Client: The target is a saccharopine dehydrogenase NADP-binding domain-containing protein from Ruminococcus. The site combines a largely hydrophobic patch on its helices with neighbouring strands and polar loops.

Target sequence: MGKPIGVLGCSGTVGKNVTEKLLRNGYAVLGGQRSGNCPFLTRTEFQFCRMDMENPVQLLAFCQACSVVVNCTAPFSCYGAKVARAAGASGAIYIDGADFLLQEKELPPEGTYVVGSGYVPGIAEYLAAQIARTELDIPEQIILYQGGTELCSESAFVDIVMNGTASGYADACYAEKICPQHGNFKEFHQLPDFPHPVLLKPYLTRSLLEMRERVGWKRMCWYNAYENMQFLQMLFQAYRCMKTDRTHAEENIRKTMQKYAPQISKTGVYSVLGMELQGVQNGRKKWIRSGLFLTDSSRLCGYAMAETAISVLENPPEPGVHPADALLREDYLERLRGELNKSEYFYIREIDEKDAMPFAH

Starting 72-residue minibinder: MEIDYKEVFENLSKKEQKEVLDHMREIKEKYPNDSKEELVLYKYVGISEYFAGVLNRFQAYDAVEYLLDEYM

Modelled complex:
Amino acid sequence: MGKPIGVLGCSGTVGKNVTEKLLRNGYAVLGGQRSGNCPFLTRTEFQFCRMDMENPVQLLAFCQACSVVVNCTAPFSCYGAKVARAAGASGAIYIDGADFLLQEKELPPEGTYVVGSGYVPGIAEYLAAQIARTELDIPEQIILYQGGTELCSESAFVDIVMNGTASGYADACYAEKICPQHGNFKEFHQLPDFPHPVLLKPYLTRSLLEMRERVGWKRMCWYNAYENMQFLQMLFQAYRCMKTDRTHAEENIRKTMQKYAPQISKTGVYSVLGMELQGVQNGRKKWIRSGLFLTDSSRLCGYAMAETAISVLENPPEPGVHPADALLREDYLERLRGELNKSEYFYIREIDEKDAMPFAH
Amino acid sequence: MEIDYKEVFENLSKKEQKEVLDHMREIKEKYPNDSKEELVLYKYVGISEYFAGVLNRFQAYDAVEYLLDEYM
């Protein structure tokens, strides 16, 4: 009988979904958090560990009891490296949802660390790779876009603002190299699956570039998609507050989000992840559109993290830092379809070239 | 980590340096009553494209703010 899968923050927004999926699939779970209010206490395969992650003895003891530690304790800026070091020292595989915030040189070298496990990053990179594997012999070009009115948690927003200097490239795409992507933010665009026109802003992350190289995309562009300027106003106002007052940075970032959130989600809550793939299959050019429409991305985010935990438990990767999308199983795509709510949908369909987005504007 | 935004700007080609400043001046002339914050947040969003592949989005914001302070 092997050690359980640990879930830190097991009853939080994302963690509750990780825990539920793991238990539903027959895995033993050790849940860790400070509060005793946990909805899983009556479940046969669940054990609860009231603990303080700031206490290094308690954290190490938790990790030593686990085969895999899924860290759902945001902000990862505060807890990620601490948990990852404890897991690595304990021989447990570490999983989190952050886009390469961990620096491999600061971690036990024998440990295994899986990052970017969630919706974005995570599912986005997985779908790009898996659809290409099943639909194309030669992947050539991909355009991805993600946006809507759904906001991340306050803790995730703190991570975005506090660690933004370590992430990605603004206004860039990949075409043989990282290069400028121009002209898209001045006009609203009606994109598939969005209920309203959106502004498009190019951005590249390390998770995307890792996926690009692994799949072999010759051209890749990602757009953040906004119904209005208020998300960007919120983002840069929070950044400005952090620069001005680093002592109260987290508090001020949270207050900024609380100020802007009602306006951003005023028309309802949704998230769209869309992509258009181009390549060759059977000697012919082929264009594919895929869309994922969500009304609660935190649920699918947690399910993806659970899927990652199951995958690494069954097939442990080599020591080092790995993107989660590279470790998700091929048949996860079918399970993802079955995990959507009634208001949510996912599709893959071939399209005609005349209906495809142009790569550059 | 500290970025030397003067160096980042000066590493652009002379043509690009002129283009970015001309573009910023045109925008400032079009919106003469906007504050520094209004210009950076609402009008100069596209200026970051000159630093594509070099800066992240927060560094690009800081670079635009630097150029506004030094040349406008």

How do they meet?

Consultant: Every structure and outcome here is computed by a model, not measured. The binder's helix 3 rests Leu41 on target Phe236 and hydrogen-bonds to target Asp171 through Ser48. After a loop, helix 4 sets Phe58 among target Val161, Leu235, Phe236 and Tyr239, while its Asp62 and Glu65 pair with positive target residues.

Client: How does the first trial, Val54→Asn, fare?

Consultant: It scores below the starting design, which remains the incumbent. This loop residue goes from grazing target Tyr169 to packing against it, but the binder shifts, losing hydrogen bonds to target Gln233 and Asp171. Those losses may outweigh the gain.

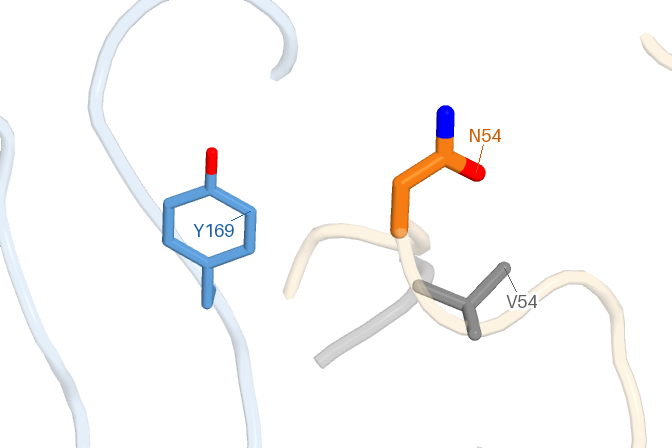
Val54→Asn beside target Tyr169, with the old side chain gray, the new one orange and the target blue. These views use one predicted model apiece and draw its polar contacts as dashes; the text counts only contacts that most of the models share.

Client: What about Val45→Trp, Gly53→Trp, Asn56→Leu and Phe58→Val together?

Consultant: That scores far below the incumbent, with no reliable placement. Originally Val45 contacts target Phe185, and the loop's Asn56 hydrogen-bonds to the target backbone. The variant removes that amide, adds bulky rings and shrinks Phe58; any of these could be responsible.

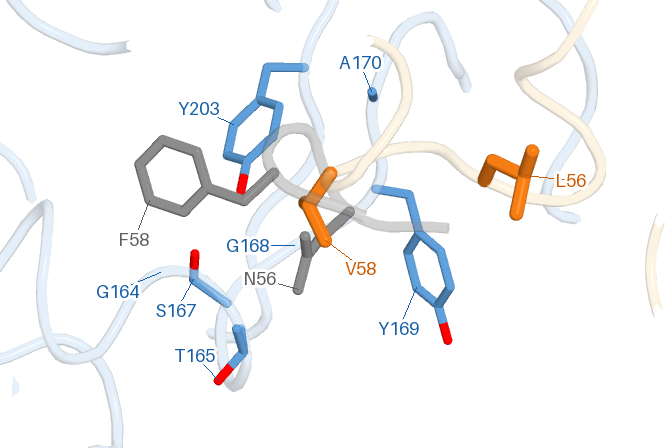
Phe58→Val and Asn56→Leu overlaid on the earlier pose, near target Gly164, Thr165 and Tyr169.

Client: And Ser48→Gln, Leu55→Lys, Arg57→Pro and Phe58→Asn?

Consultant: Far inferior by the score, and the docking is uncertain. Proline cannot match Arg57's reach to target Tyr203 and Leu235, and asparagine probably suits Phe58's hydrophobic surroundings poorly, though neither effect is isolated.

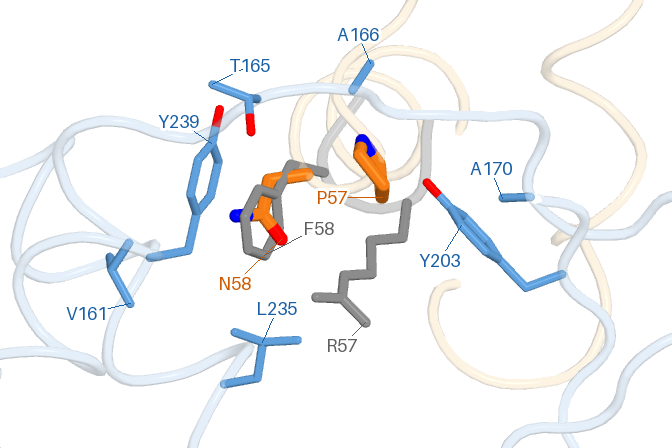
Phe58→Asn and Arg57→Pro with target Val161, Tyr203, Leu235 and Tyr239.

Client: What does Glu38→Ser do?

Consultant: It scores far above the start and becomes the incumbent. Neither side chain at this helix 3 position steadily touches the target. Nearby, however, Leu41 gains target Met229 and Leu232, and Tyr44 gains target Phe236, while hydrogen bonds to target Gln233 and Ala170 disappear. A small, uncharged residue may let the helix settle better against the hydrophobic patch.

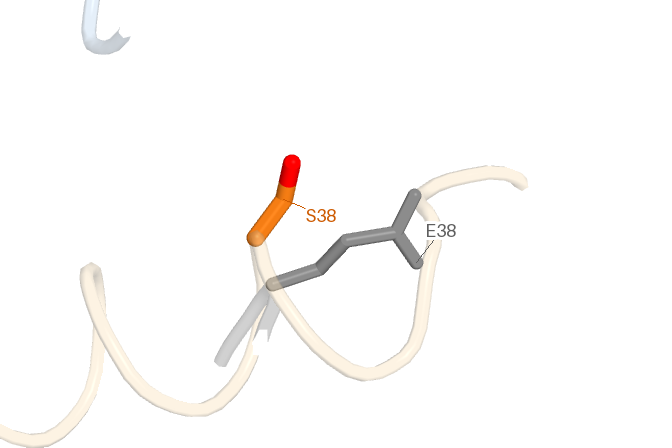
Glu38→Ser with the old binder overlaid on the new pose and no target residue near enough to draw.

Client: With Ser38 kept, how about Leu41→Met, Glu49→Ala, Arg57→Lys and Phe58→Val?

Consultant: The set scores far below the incumbent. The binder moves: position 41 loses target Met229, position 49 its hydrogen bond to target His182, and positions 57 and 58 both leave target Leu235. New backbone hydrogen bonds apparently fail to compensate.

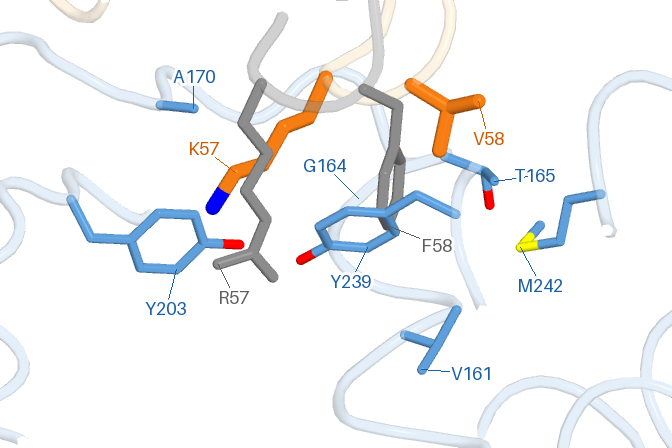
Arg57→Lys and Phe58→Val near target Gly164, Tyr203 and Tyr239.

Client: And His23→Tyr alone?

Consultant: By the score it is far inferior, and no dependable complex emerges. His23, in helix 2, hydrogen-bonds to target Lys186; the larger tyrosine may not preserve that arrangement in this sequence.

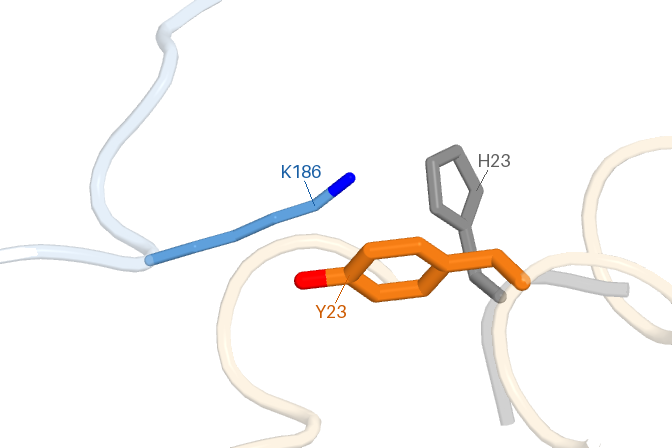
His23→Tyr overlaid on the earlier pose beside target Lys186.

Client: What comes of Leu41→Phe, Ser48→Asp, Asp62→Glu and Glu65→Trp?

Consultant: They score far below the incumbent, without a trustworthy placement. Ser48 hydrogen-bonds to target Asp171 and Lys201, and aspartate there could repel the former. Tryptophan cannot keep Glu65's salt bridge to target Arg240, and the other mutations enlarge residues already in contact.

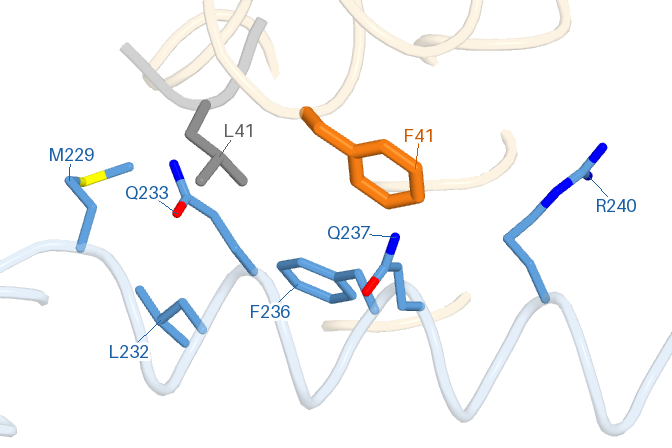
Leu41→Phe among target Met229, Leu232, Gln233 and Phe236.

Client: How does Ile47→Val compare?

Consultant: It is far inferior by the score. Neither residue steadily contacts the target, yet trimming helix 3 here shifts the binder and undoes the packing that Leu41 and Tyr44 gain with Ser38. The effect seems indirect.

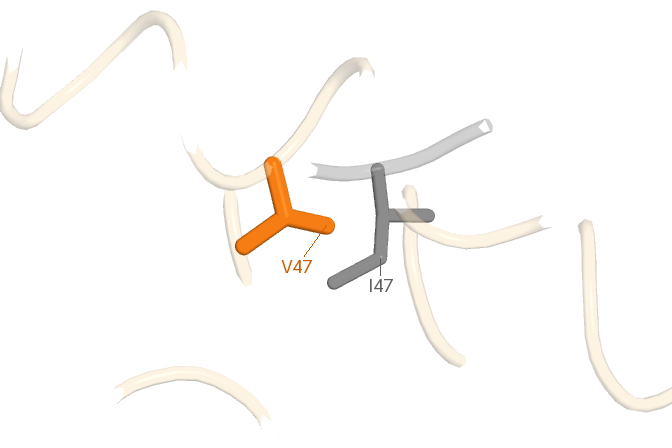
Ile47→Val, with no target residue within drawing distance.

Client: What about Lys30→Arg, Tyr44→Lys, Glu49→Ala and Tyr61→Ser?

Consultant: This trial scores far below the incumbent and leaves the pose unresolved. Lys30 has no steady target partner, but both tyrosines lie against target Phe236, and Glu49 hydrogen-bonds to target His182. Losing the rings and the acid together plausibly costs too much.

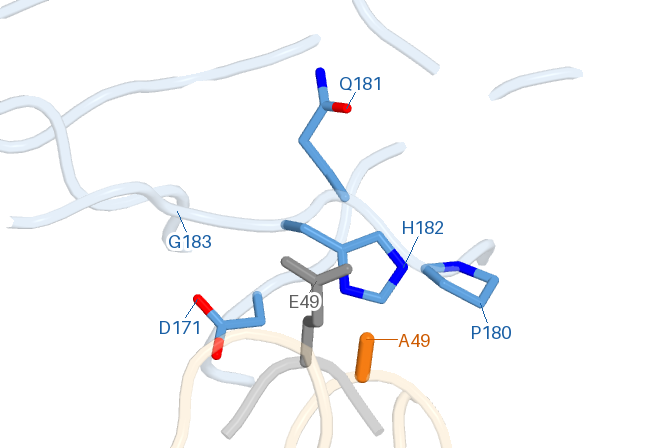
Glu49→Ala near target Asp171, Pro180 and His182.

Client: And Asp62→Asn?

Consultant: It scores far below, with no convincing docking. Asp62 hydrogen-bonds to target Tyr239 and forms a salt bridge with target Lys243. Asparagine is similar in size but neutral, which suggests the charge matters.

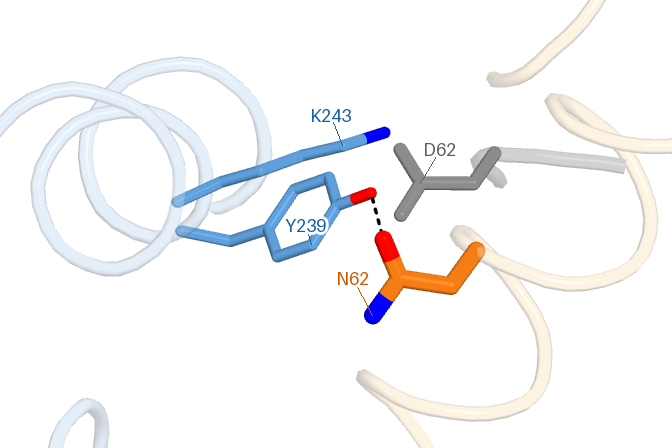
Asp62→Asn beside target Tyr239 and Lys243.

Client: How do Ser48→Val, Ala52→Thr, Arg57→Ala and Asp62→Ser fare?

Consultant: The score rates them far inferior, and the binder's position is uncertain. Ser48's hydroxyl, Arg57's long chain and Asp62's charge all go, while threonine may crowd the spot where Ala52 meets target Asp171 and Pro180. Their effects cannot be separated.

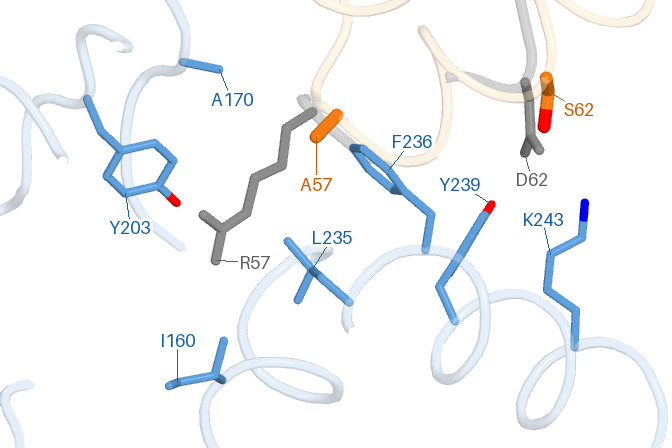
Arg57→Ala and Asp62→Ser overlaid on the earlier pose, with target Tyr203, Leu235, Tyr239 and Lys243.

Client: What does Phe58→Leu give?

Consultant: A design scoring far below the incumbent, with no reliable pose. Leucine is still hydrophobic, but probably cannot fill the space the ring occupies between target Val161, Leu235, Phe236 and Tyr239.

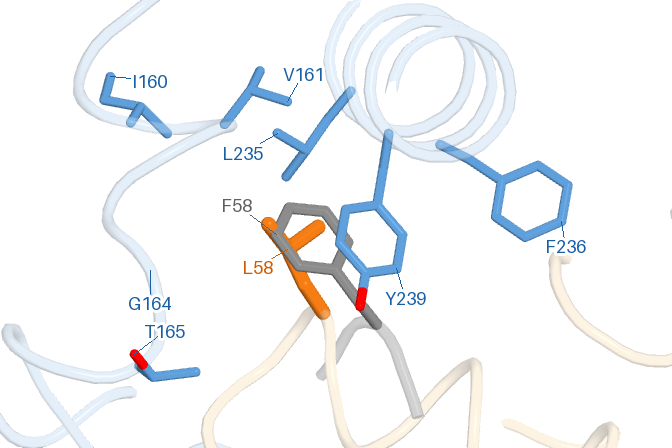
Phe58→Leu among target Val161, Leu235, Phe236 and Tyr239.

Client: And Gly46→Asp?

Consultant: Far inferior by the score. Like glycine, aspartate at this helix 3 position only brushes target Lys186, forming no salt bridge. Leu41 loses target Leu232, but other contacts appear, so the contacts do not clearly explain the drop.

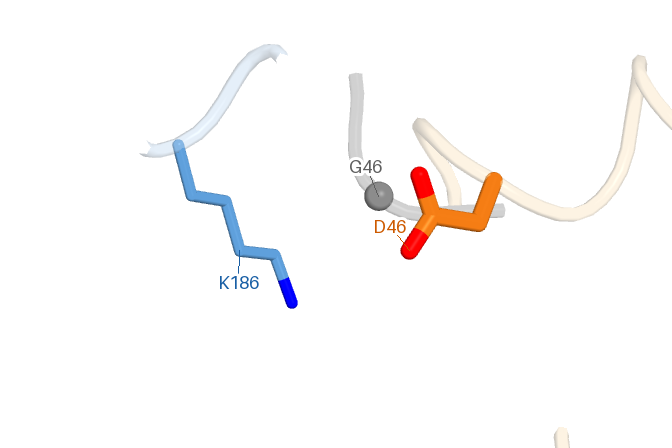
Gly46→Asp near target Lys186.

Client: How about Arg57→Phe?

Consultant: It scores far below the incumbent. The ring keeps target Tyr203 and Leu235 and adds target Ala170, Lys201 and Phe236, while binder Tyr42 loses target Met229 and binder Glu49 loses packing on target Asp171. The cause is unclear, but extra local packing evidently guarantees nothing.

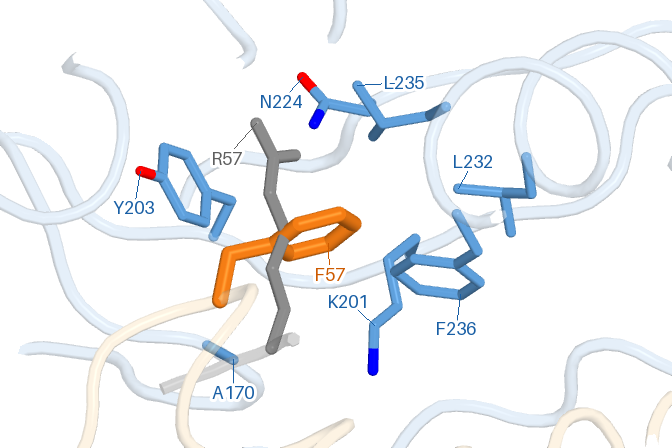
Arg57→Phe with target Lys201, Tyr203, Leu235 and Phe236.

Client: And the trial combining Tyr31→Leu, Tyr44→Ala, Glu49→Val and Asn56→Gln?

Consultant: Together they score far below the incumbent, with no dependable placement. Tyr31, in a loop, has no steady target contact, but Tyr44 meets target Lys201 and Phe236, Glu49 target His182, and Asn56 target Thr165. Disturbing any of these could contribute.

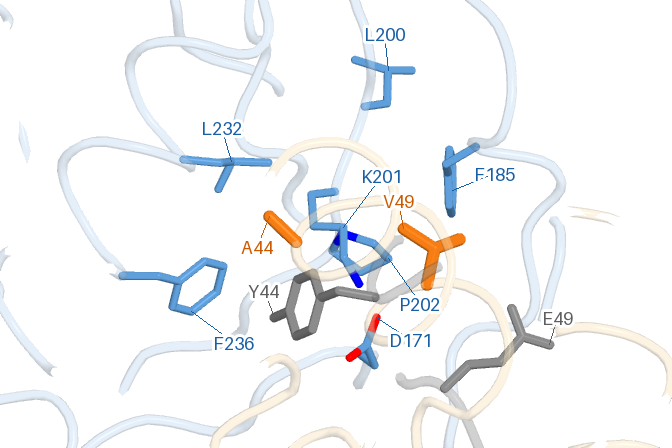
Glu49→Val and Tyr44→Ala overlaid on the earlier pose, near target Asp171, Lys201 and Phe236.

Client: What happens with Val45→Trp by itself?

Consultant: The result is far inferior by the score. In the incumbent, valine touches target Leu199; tryptophan instead reaches target Phe185, Met229 and Leu232. Binder Leu41 loses target Met229, Leu232 and Gln233, suggesting that the large ring displaces its neighbour.

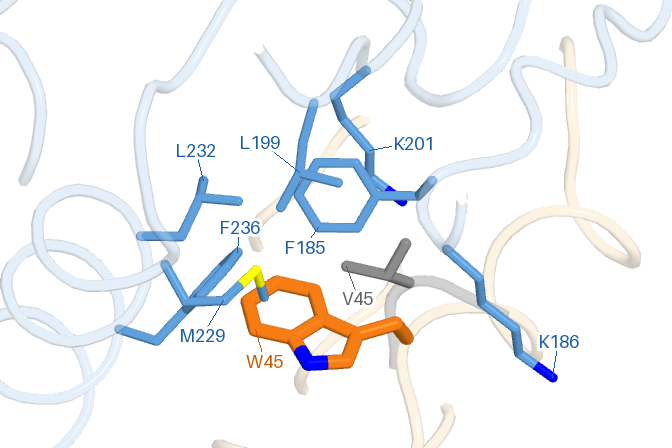
Val45→Trp among target Phe185, Leu199, Met229 and Leu232.

Client: What about Val20→Ile, His23→Tyr, Lys43→Ser and Ile47→Val?

Consultant: This combination scores above the incumbent and replaces it. Tyr23 packs against target Lys186 in place of histidine's hydrogen bond, and Val45's backbone gains a hydrogen bond to target Lys201. Positions 20, 43 and 47 make no steady target contact before or after. His23→Tyr and Ile47→Val each score far lower alone, so their effects appear to depend on context, and no single mutation earns the credit.

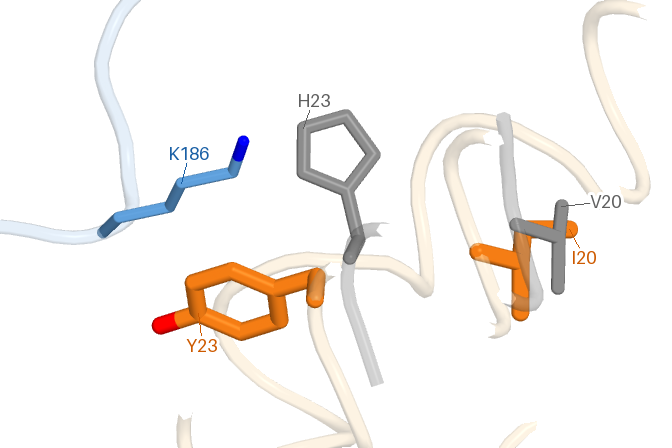
His23→Tyr and Val20→Ile, shown with target Lys186.

Client: Which design is best overall?

Consultant: The new incumbent, which scores far above the start and has a confidently predicted interface. It carries Val20→Ile, His23→Tyr, Glu38→Ser, Lys43→Ser and Ile47→Val.

Final sequence: MEIDYKEVFENLSKKEQKEILDYMREIKEKYPNDSKESLVLYSYVGVSEYFAGVLNRFQAYDAVEYLLDEYM

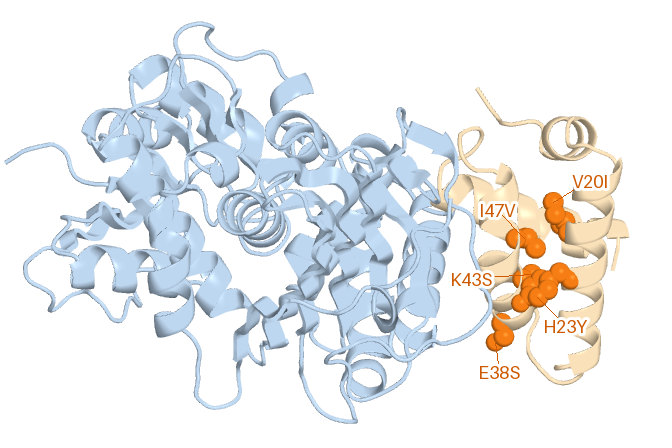
The final complex, with the target pale blue, the binder pale orange and side chains that differ from the start as orange spheres.

Client: So what does this target want from a binder?

Consultant: The predictions favor hydrophobic packing around target Phe236, supplied by binder Leu41 and the rings of Tyr44, Phe58 and Tyr61. They favor compact Val45 against target Leu199, Ser48's hydroxyl between target Asp171 and Lys201, and Arg57 along target Tyr203. Acids meet the positive edge: Asp62 pairs with target Lys243, and Glu37 with target Arg240.

Elsewhere, they prefer serine to glutamate at binder position 38, and accept Tyr23 and Val47 as part of the set with Ile20 and Ser43. They argue against shrinking Phe58, neutralizing Asp62, or placing tryptophan at 45, aspartate at 46 or phenylalanine at 57.